# Substitutions in a helical minibinder against Sus1

The target is the SAGA complex subunit Sus1 from Schizosaccharomyces: MYDLIFSTKMTTEKIVEQLYETGDYERLANELEYKLESCGWTTQLRDYTRGIVNSDSKIDFQKLYESALQSATESIPDSVKMDLLKDIKTCVLKLANPPESANGGNKM

The starting binder is a 74-residue miniprotein: QNYFAKEAALKVFASMKPEIVEALKELGQDEEEAKKAFDKTVSDNEEALRERFGKKSGLRGFLAYVAEKTLKEQ

Folding the sequences together gives this model.
Amino acid sequence: MYDLIFSTKMTTEKIVEQLYETGDYERLANELEYKLESCGWTTQLRDYTRGIVNSDSKIDFQKLYESALQSATESIPDSVKMDLLKDIKTCVLKLANPPESANGGNKM
Amino acid sequence: QNYFAKEAALKVFASMKPEIVEALKELGQDEEEAKKAFDKTVSDNEEALRERFGKKSGLRGFLAYVAEKTLKEQ
Repeated sequence: MYDLIFSTKMTTEKIVEQLYETGDYERLANELEYKLESCGWTTQLRDYTRGIVNSDSKIDFQKLYESALQSATESIPDSVKMDLLKDIKTCVLKLANPPESANGGNKM
Repeated sequence: QNYFAKEAALKVFASMKPEIVEALKELGQDEEEAKKAFDKTVSDNEEALRERFGKKSGLRGFLAYVAEKTLKEQ
């Protein structure tokens, strides 16, 4: 148990680094951006922010950003979070458990 | 956990600079003062994210969190 905890910590850092080296980090970043744009999240955030700017002549930019952030965080669809989480989990498990017969097949 | 939401929201907010500055200019605010105030707000929040999360901000932070949880479950 104790050794597994230390191994997990060191493996976590190496796994994140390997995700960068394999190109999976870039793929995951592009997937996230695409999903947020496709589900309308980016547009909804812009429309929300635009609405405040057009309706309030006394704009404090910090308060504007804080309102936009709260709205954006509450509006992320669970499906986007779950899809990204599942893809990350798959990548992590394959890096942590590289079976000999499956080594070449798990980029996607 | 919403590490990537904060970083993504700041990126979208920052991209709106031309539109926001134009709206304030039409309301009579000085353009250069609005640009400076907007840029300061973005810069301050970028620094705050970096200070609070360091390497754990944004997608990288979410990846590290999920990786740690996944490995613990084994």

The site on Sus1 is mostly helical. The binder's first helix runs along target Trp41, Arg46, Thr49 and Tyr65, and its second helix meets target Phe61 and Gln62. Its third helix covers a largely hydrophobic surface that includes target Tyr25, Leu84, Ile88 and Val92.

All structures and binding changes here come from computation, and none has been measured at the bench. Substitutions always refer to the binder, and each variant is compared with the parent sequence, the best design up to that point.

## 1. Leu59Phe

Leu59, in the third helix, rests against target Tyr25, Leu28 and Ala29. With phenylalanine here, predicted binding is essentially unchanged. The ring keeps those partners and reaches target Leu32 and Leu84, but binder Leu63 loses its contact with target Ile88, which may offset the gain. The parent sequence is kept.

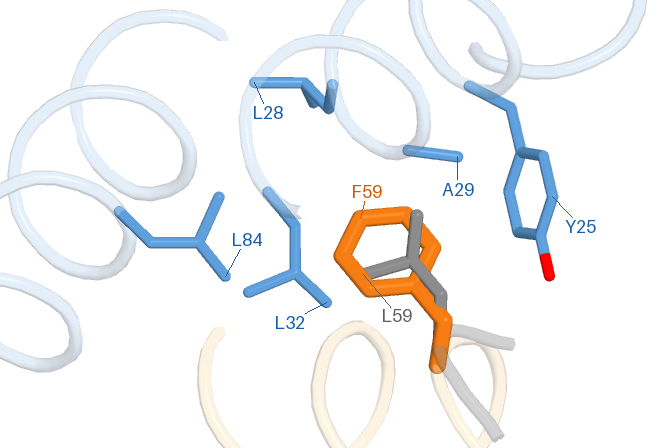
Leu59Phe beside target Tyr25, Leu28, Ala29, Leu32 and Leu84, with the old side chain gray, the new one orange and target residues blue. The close-ups each come from a single predicted structure, whose polar contacts are dashed; the discussion ignores those that don't recur across predictions.

## 2. Ala5Ser

Ala5, in the first helix, only grazes target Trp41, Leu69, Thr73 and Ile76. The substitution is expected neither to help nor to hurt. Serine settles against target Ile76 without hydrogen bonding to Sus1, so its hydroxyl seems to fit but add little.

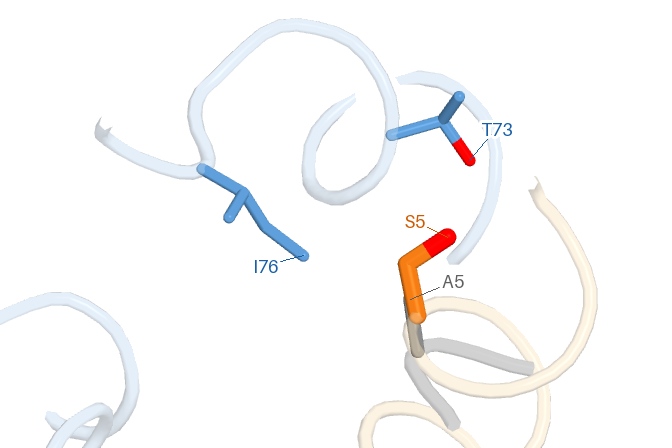
Ala5Ser with target Thr73 and Ile76.

## 3. Leu10Asn

Leu10 lies against the ring of target Tyr65. Asparagine in its place is predicted to destabilize the complex. It still touches Tyr65 and even hydrogen bonds to it, while binder Glu19 loses its packing against target Arg50. Burying an amide means stripping away its water, and the new bond probably fails to repay both that cost and the loss of leucine's hydrophobic surface.

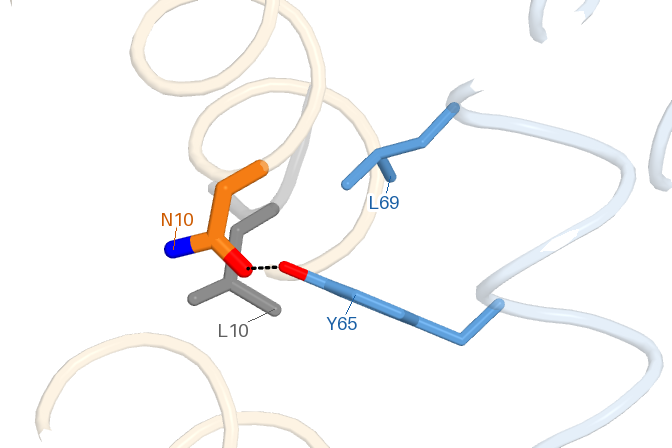
Leu10Asn with target Tyr65 and Leu69.

## 4. Phe38Tyr

Phe38, in the second helix, contacts target Phe61. Adding a hydroxyl makes the modelled interaction much weaker. Tyrosine still meets Phe61, and the small shifts elsewhere are the same as in the previous variant, so the contacts do not explain a loss this large. One possibility is that the hydroxyl lands in a tight, nonpolar space with no partner.

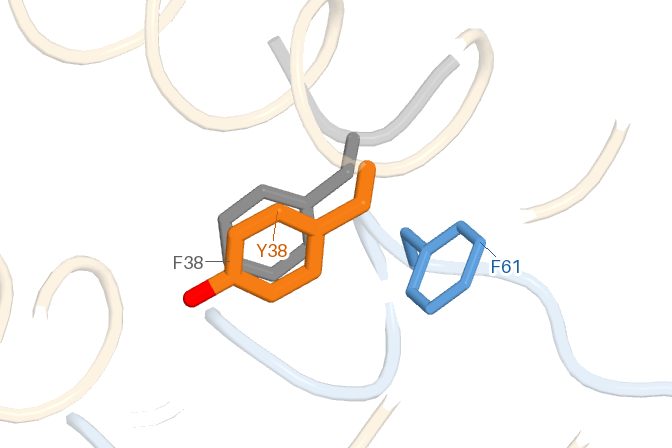
Phe38Tyr with target Phe61.

## 5. Asn45Val + Arg60Val

Asn45 hydrogen bonds to target Gln62 and leans on Tyr65, while Arg60 touches target Val16 and hydrogen bonds to Tyr20. This variant is expected to be a weaker binder. Val45 retains only Tyr65, and Val60 contacts target Tyr25 in place of the arginine's partners. Lost polar contacts could be responsible, as could valine's modest helix propensity, and the two substitutions cannot be separated here.

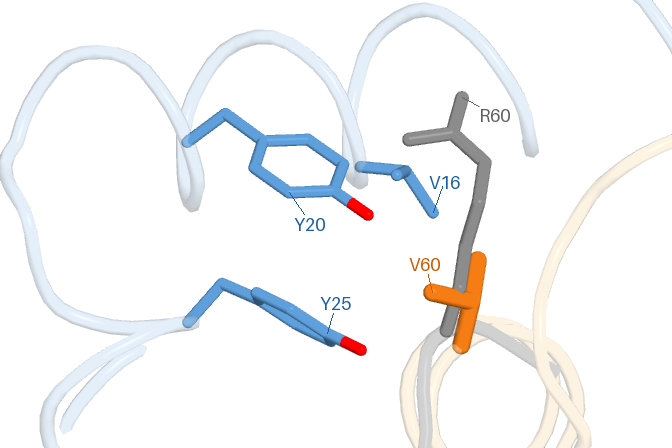
Arg60Val with target Val16, Tyr20 and Tyr25.

## 6. Asn45Leu

Here Asn45, the partner of target Gln62 and Tyr65, is replaced on its own. Predicted binding holds about level. Leucine gives up the hydrogen bond but packs against both residues, so that bond appears dispensable when packing replaces it. The previous loss may therefore reflect Arg60Val, or valine's shorter, branched shape at position 45.

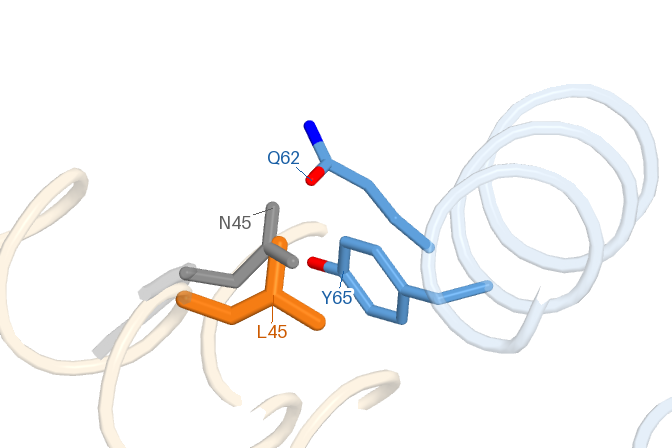
Asn45Leu with target Gln62 and Tyr65.

## 7. Thr70Asp

Thr70, late in the third helix, nestles among target Lys89, Val92 and Leu93. Aspartate is predicted to destabilize the complex severely. The variant cannot be placed on Sus1 with confidence, so no new contacts can be described. Although the nearby lysine could in principle pair with an acid, pressing a carboxylate against valine and leucine is probably too costly.

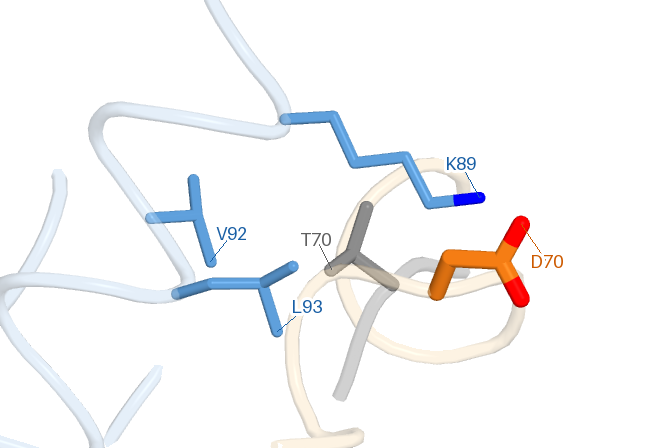
Thr70Asp, with the variant laid onto the earlier design's pose, beside target Lys89, Val92 and Leu93.

## 8. Met16Ala + Gln29Phe

Met16 stretches across target Arg46 and Thr49, whereas Gln29, in a loop, just brushes target Ser57. Together the substitutions sharply reduce predicted binding. Ala16 reaches only Arg46, neighboring contacts along the first helix reshuffle, and Phe29 stays at the fringe near target Ser57 and Ile59. A gap left by methionine is the likelier cause, although an effect of phenylalanine on the loop cannot be excluded.

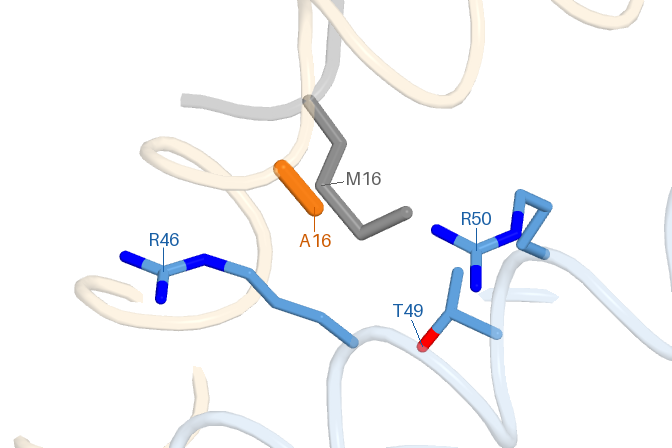
Met16Ala with target Arg46, Thr49 and Arg50.

## 9. Leu27Lys + Leu59Ala

Leu27, at the end of the first helix, touches target Ser57, and Leu59 sits on target Tyr25, Leu28 and Ala29. The modelled interaction gets stronger, and this variant becomes the parent sequence.

Lys27 hydrogen bonds to the backbone of target Val53, Asn54 and Asp56, where a helix gives way to a loop. The C-terminal end of a helix exposes carbonyl oxygens, which are natural partners for a lysine's positive charge. Ala59 keeps only Tyr25, and binder Phe4, Phe62 and Val66 each lose some hydrophobic contact. Lysine is thus the more plausible source of the gain, though this pair does not isolate it.

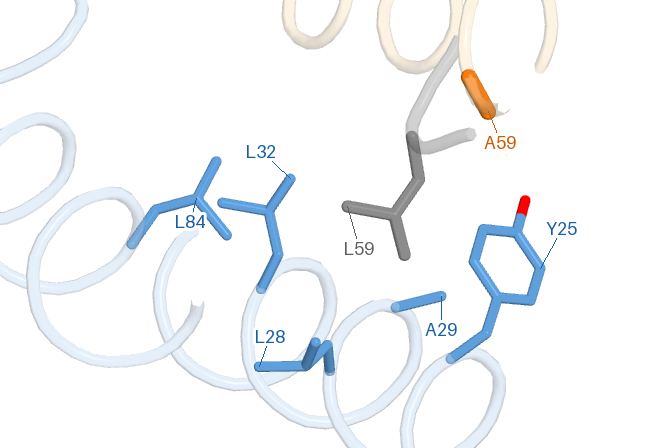
Leu59Ala with target Tyr25, Leu28, Ala29, Leu32 and Leu84.

## 10. Gln1Met + Val12Asp

Gln1 has no lasting contact with Sus1, while Val12 lies against target Thr42, Leu45 and Arg46. The pair leaves predicted binding about where it was. Met1 finds target Leu32, Lys81 and Leu84. Asp12 loses Thr42, keeps Leu45 and forms a salt bridge with Arg46. That charged partner may make the acid tolerable, or the methionine may be masking a loss. Neither substitution is carried forward.

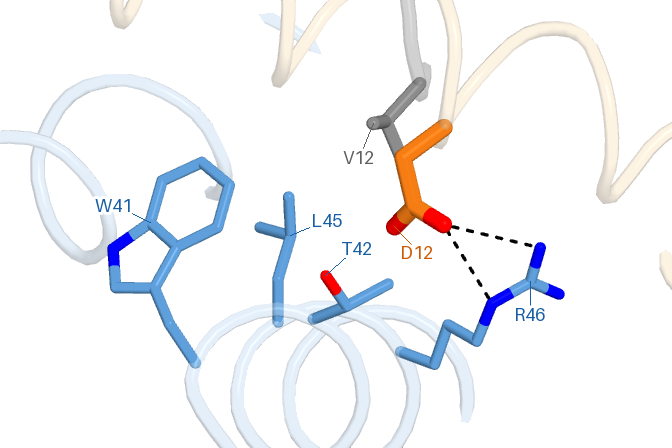
Val12Asp with target Trp41, Thr42, Leu45 and Arg46.

## 11. Lys6Ala + Ala64Lys

Lys6 contacts target Leu69, and Ala64, in the third helix, is only loosely near target Thr12 and Val16. No appreciable change in binding is predicted. Ala6 still touches Leu69, and its backbone hydrogen bonds to target Tyr65. Lys64 reaches target Thr12 and forms a salt bridge with Glu13. Such a bridge at the rim competes with water, which may be why the pair brings no net benefit.

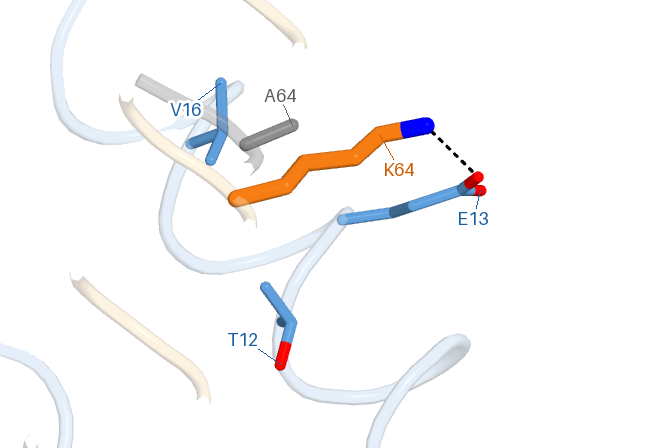
Ala64Lys with target Thr12, Glu13 and Val16.

## 12. Phe13Val + Phe62Trp

Phe13 sits among target Thr49, Leu64 and Tyr65, and in the current parent sequence Phe62 touches target Leu85. This combination is expected to hurt binding. Val13 makes only glancing contact with target Thr49 and Ala68, while Trp62 shifts onto target Ile88. Emptying the space filled by Phe13 is a reasonable explanation, but the bulk of tryptophan could also contribute.

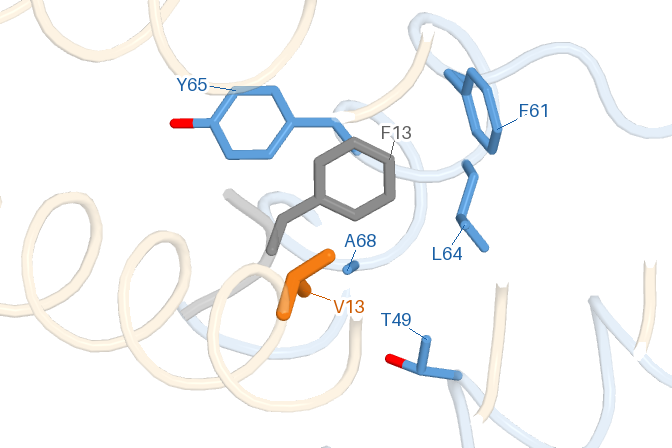
Phe13Val with target Thr49, Phe61, Leu64, Tyr65 and Ala68.

## 13. Ala8Leu

Ala8 rests on target Trp41. With leucine, the complex is predicted to be about as stable as before. The longer side chain adds target Glu33 and Leu36, but binder Ala9 loses its contact with Trp41. There seems to be room for a larger residue, with new packing traded for old.

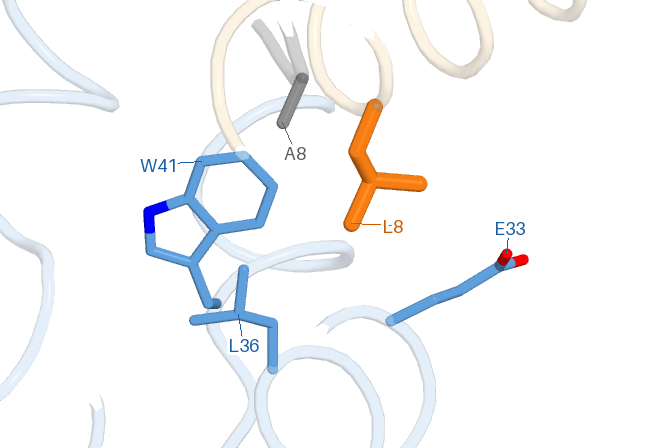
Ala8Leu with target Glu33, Leu36 and Trp41.

## 14. Gln1Glu + Phe62Tyr

Gln1 is free of steady target contacts, and Phe62 lies against target Leu85. The modelled interaction is neither stronger nor weaker. Glu1 stays unengaged, Tyr62 moves onto target Ile88, and binder Val66 regains target Leu85. The added hydroxyl that was so costly at position 38 appears acceptable here. Since Tyr62 shifts much as Trp62 did, suspicion for the loss in variant 12 leans further toward Phe13Val.

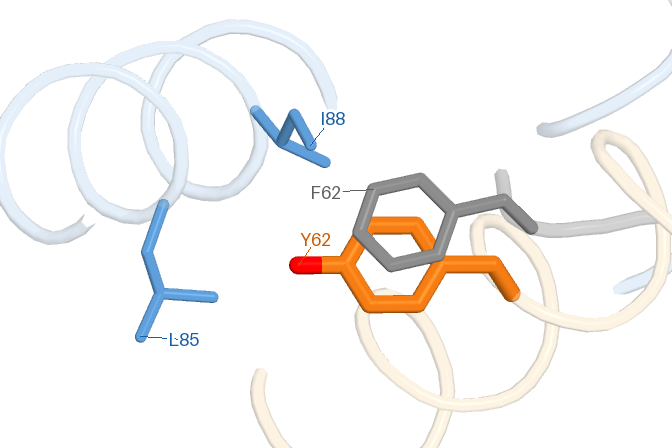
Phe62Tyr with target Leu85 and Ile88.

## 15. Ala59Phe

Ala59, inherited from variant 9, touches only target Tyr25. Phenylalanine is predicted to stabilize the complex, and this variant becomes the parent sequence, with Lys27 retained.

The ring spans target Tyr25, Leu28, Ala29, Leu32 and Leu84, probably filling a hydrophobic hollow that alanine left open. Binder Asn2 also gains contacts with target Thr73 and Ile76, including a hydrogen bond to the Thr73 backbone. The same phenylalanine made no predicted difference in variant 1, but there it replaced a leucine that already occupied much of the space, and Lys27 was absent.

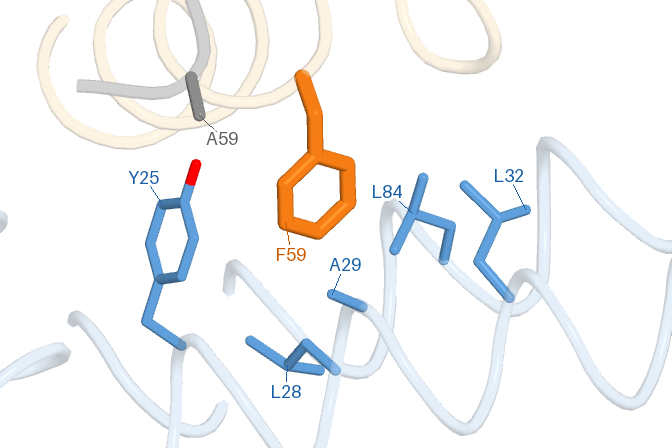
Ala59Phe with target Tyr25, Leu28, Ala29, Leu32 and Leu84.

## 16. Ala64Ile

Ala64 skims target Thr12 and Val16. Isoleucine has no clear effect on predicted binding. It does pack against Val16, but as with lysine earlier, extra contact from this peripheral position seems to count for little.

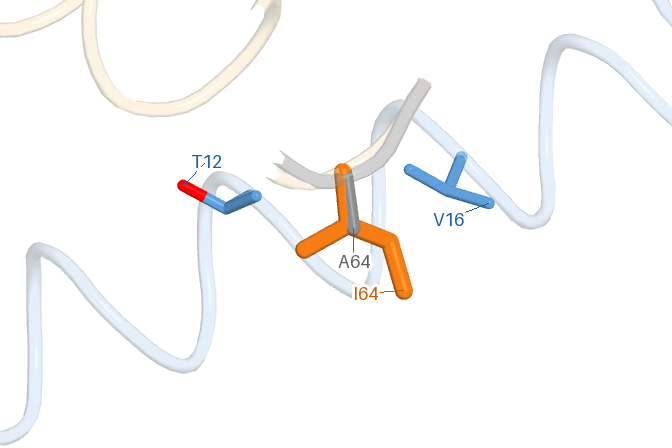
Ala64Ile with target Thr12 and Val16.

## 17. Ser57Ala

The binder's Ser57 lies in the loop before the third helix and makes no consistent contact with Sus1. The alanine variant is expected to be a weaker binder. Ala57 does not engage the target either, yet binder Asn2 loses its hold on target Thr73 and Ile76. Local contacts offer no explanation. Serine may support the loop's shape and so influence how the binder sits.

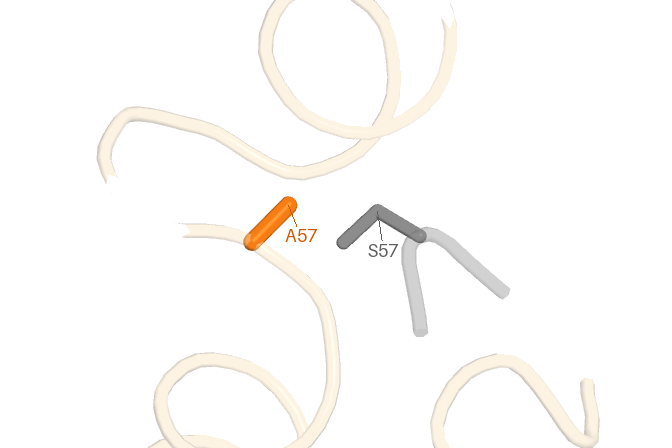
Ser57Ala, with the old binder laid onto the new pose and no target residue close enough to draw.

## 18. Ala48Lys

Ala48, in the second helix, has no regular partner on Sus1. Predicted binding stays much the same with lysine. The new side chain only brushes target Gln62 and probably remains mostly in solvent. Elsewhere, binder Arg60 hydrogen bonds to target Tyr20, with no evident net benefit. The parent sequence stands.

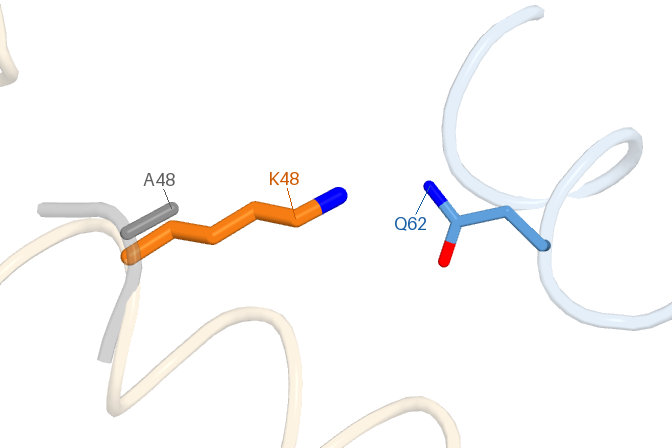
Ala48Lys with target Gln62.

## The resulting design and what Sus1 favors

The best design is variant 15: QNYFAKEAALKVFASMKPEIVEALKEKGQDEEEAKKAFDKTVSDNEEALRERFGKKSGFRGFLAYVAEKTLKEQ

It differs from the start by Leu27Lys + Leu59Phe and is expected to be a much stronger binder, with a confidently modelled interface. Since Leu59Phe alone made no predicted difference, Lys27 appears important, either by itself or together with the ring.

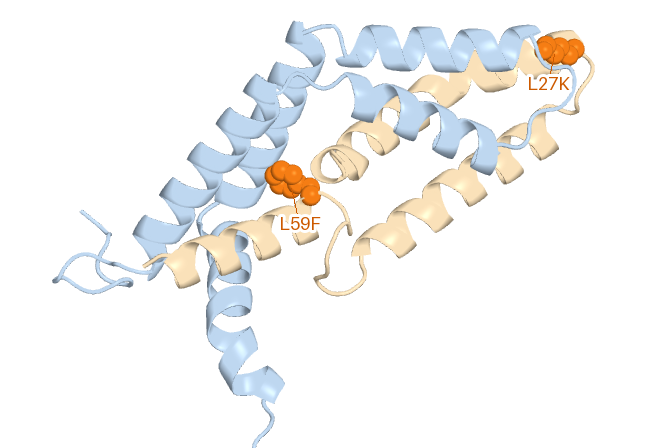
The whole final complex, with the target pale blue, the binder pale orange and the side chains that differ from the start as orange spheres.

The predictions favor lysine at binder position 27, facing the backbone of target Val53, Asn54 and Asp56. They pair it with a large hydrophobic side chain at 59, where phenylalanine fills the space between target Tyr25, Leu32 and Leu84 better than alanine.

They also favor keeping the existing packing: Leu10 on target Tyr65, Phe38 on target Phe61, and Thr70 against target Val92 and Leu93. Binder Phe13 and Met16, both beside target Thr49, look worth keeping large and hydrophobic, though each was changed only as part of a pair. Binder Ser57 is preferred to alanine despite lying off the interface.

The changes to avoid, by these predictions, are an acid at 70, a ring hydroxyl at 38, an amide at 10, and valines at 45 and 60 together. Positions 5, 8, 48 and 64 accept the alternatives tried, as does 45 with leucine, but their added contacts bring no predicted gain.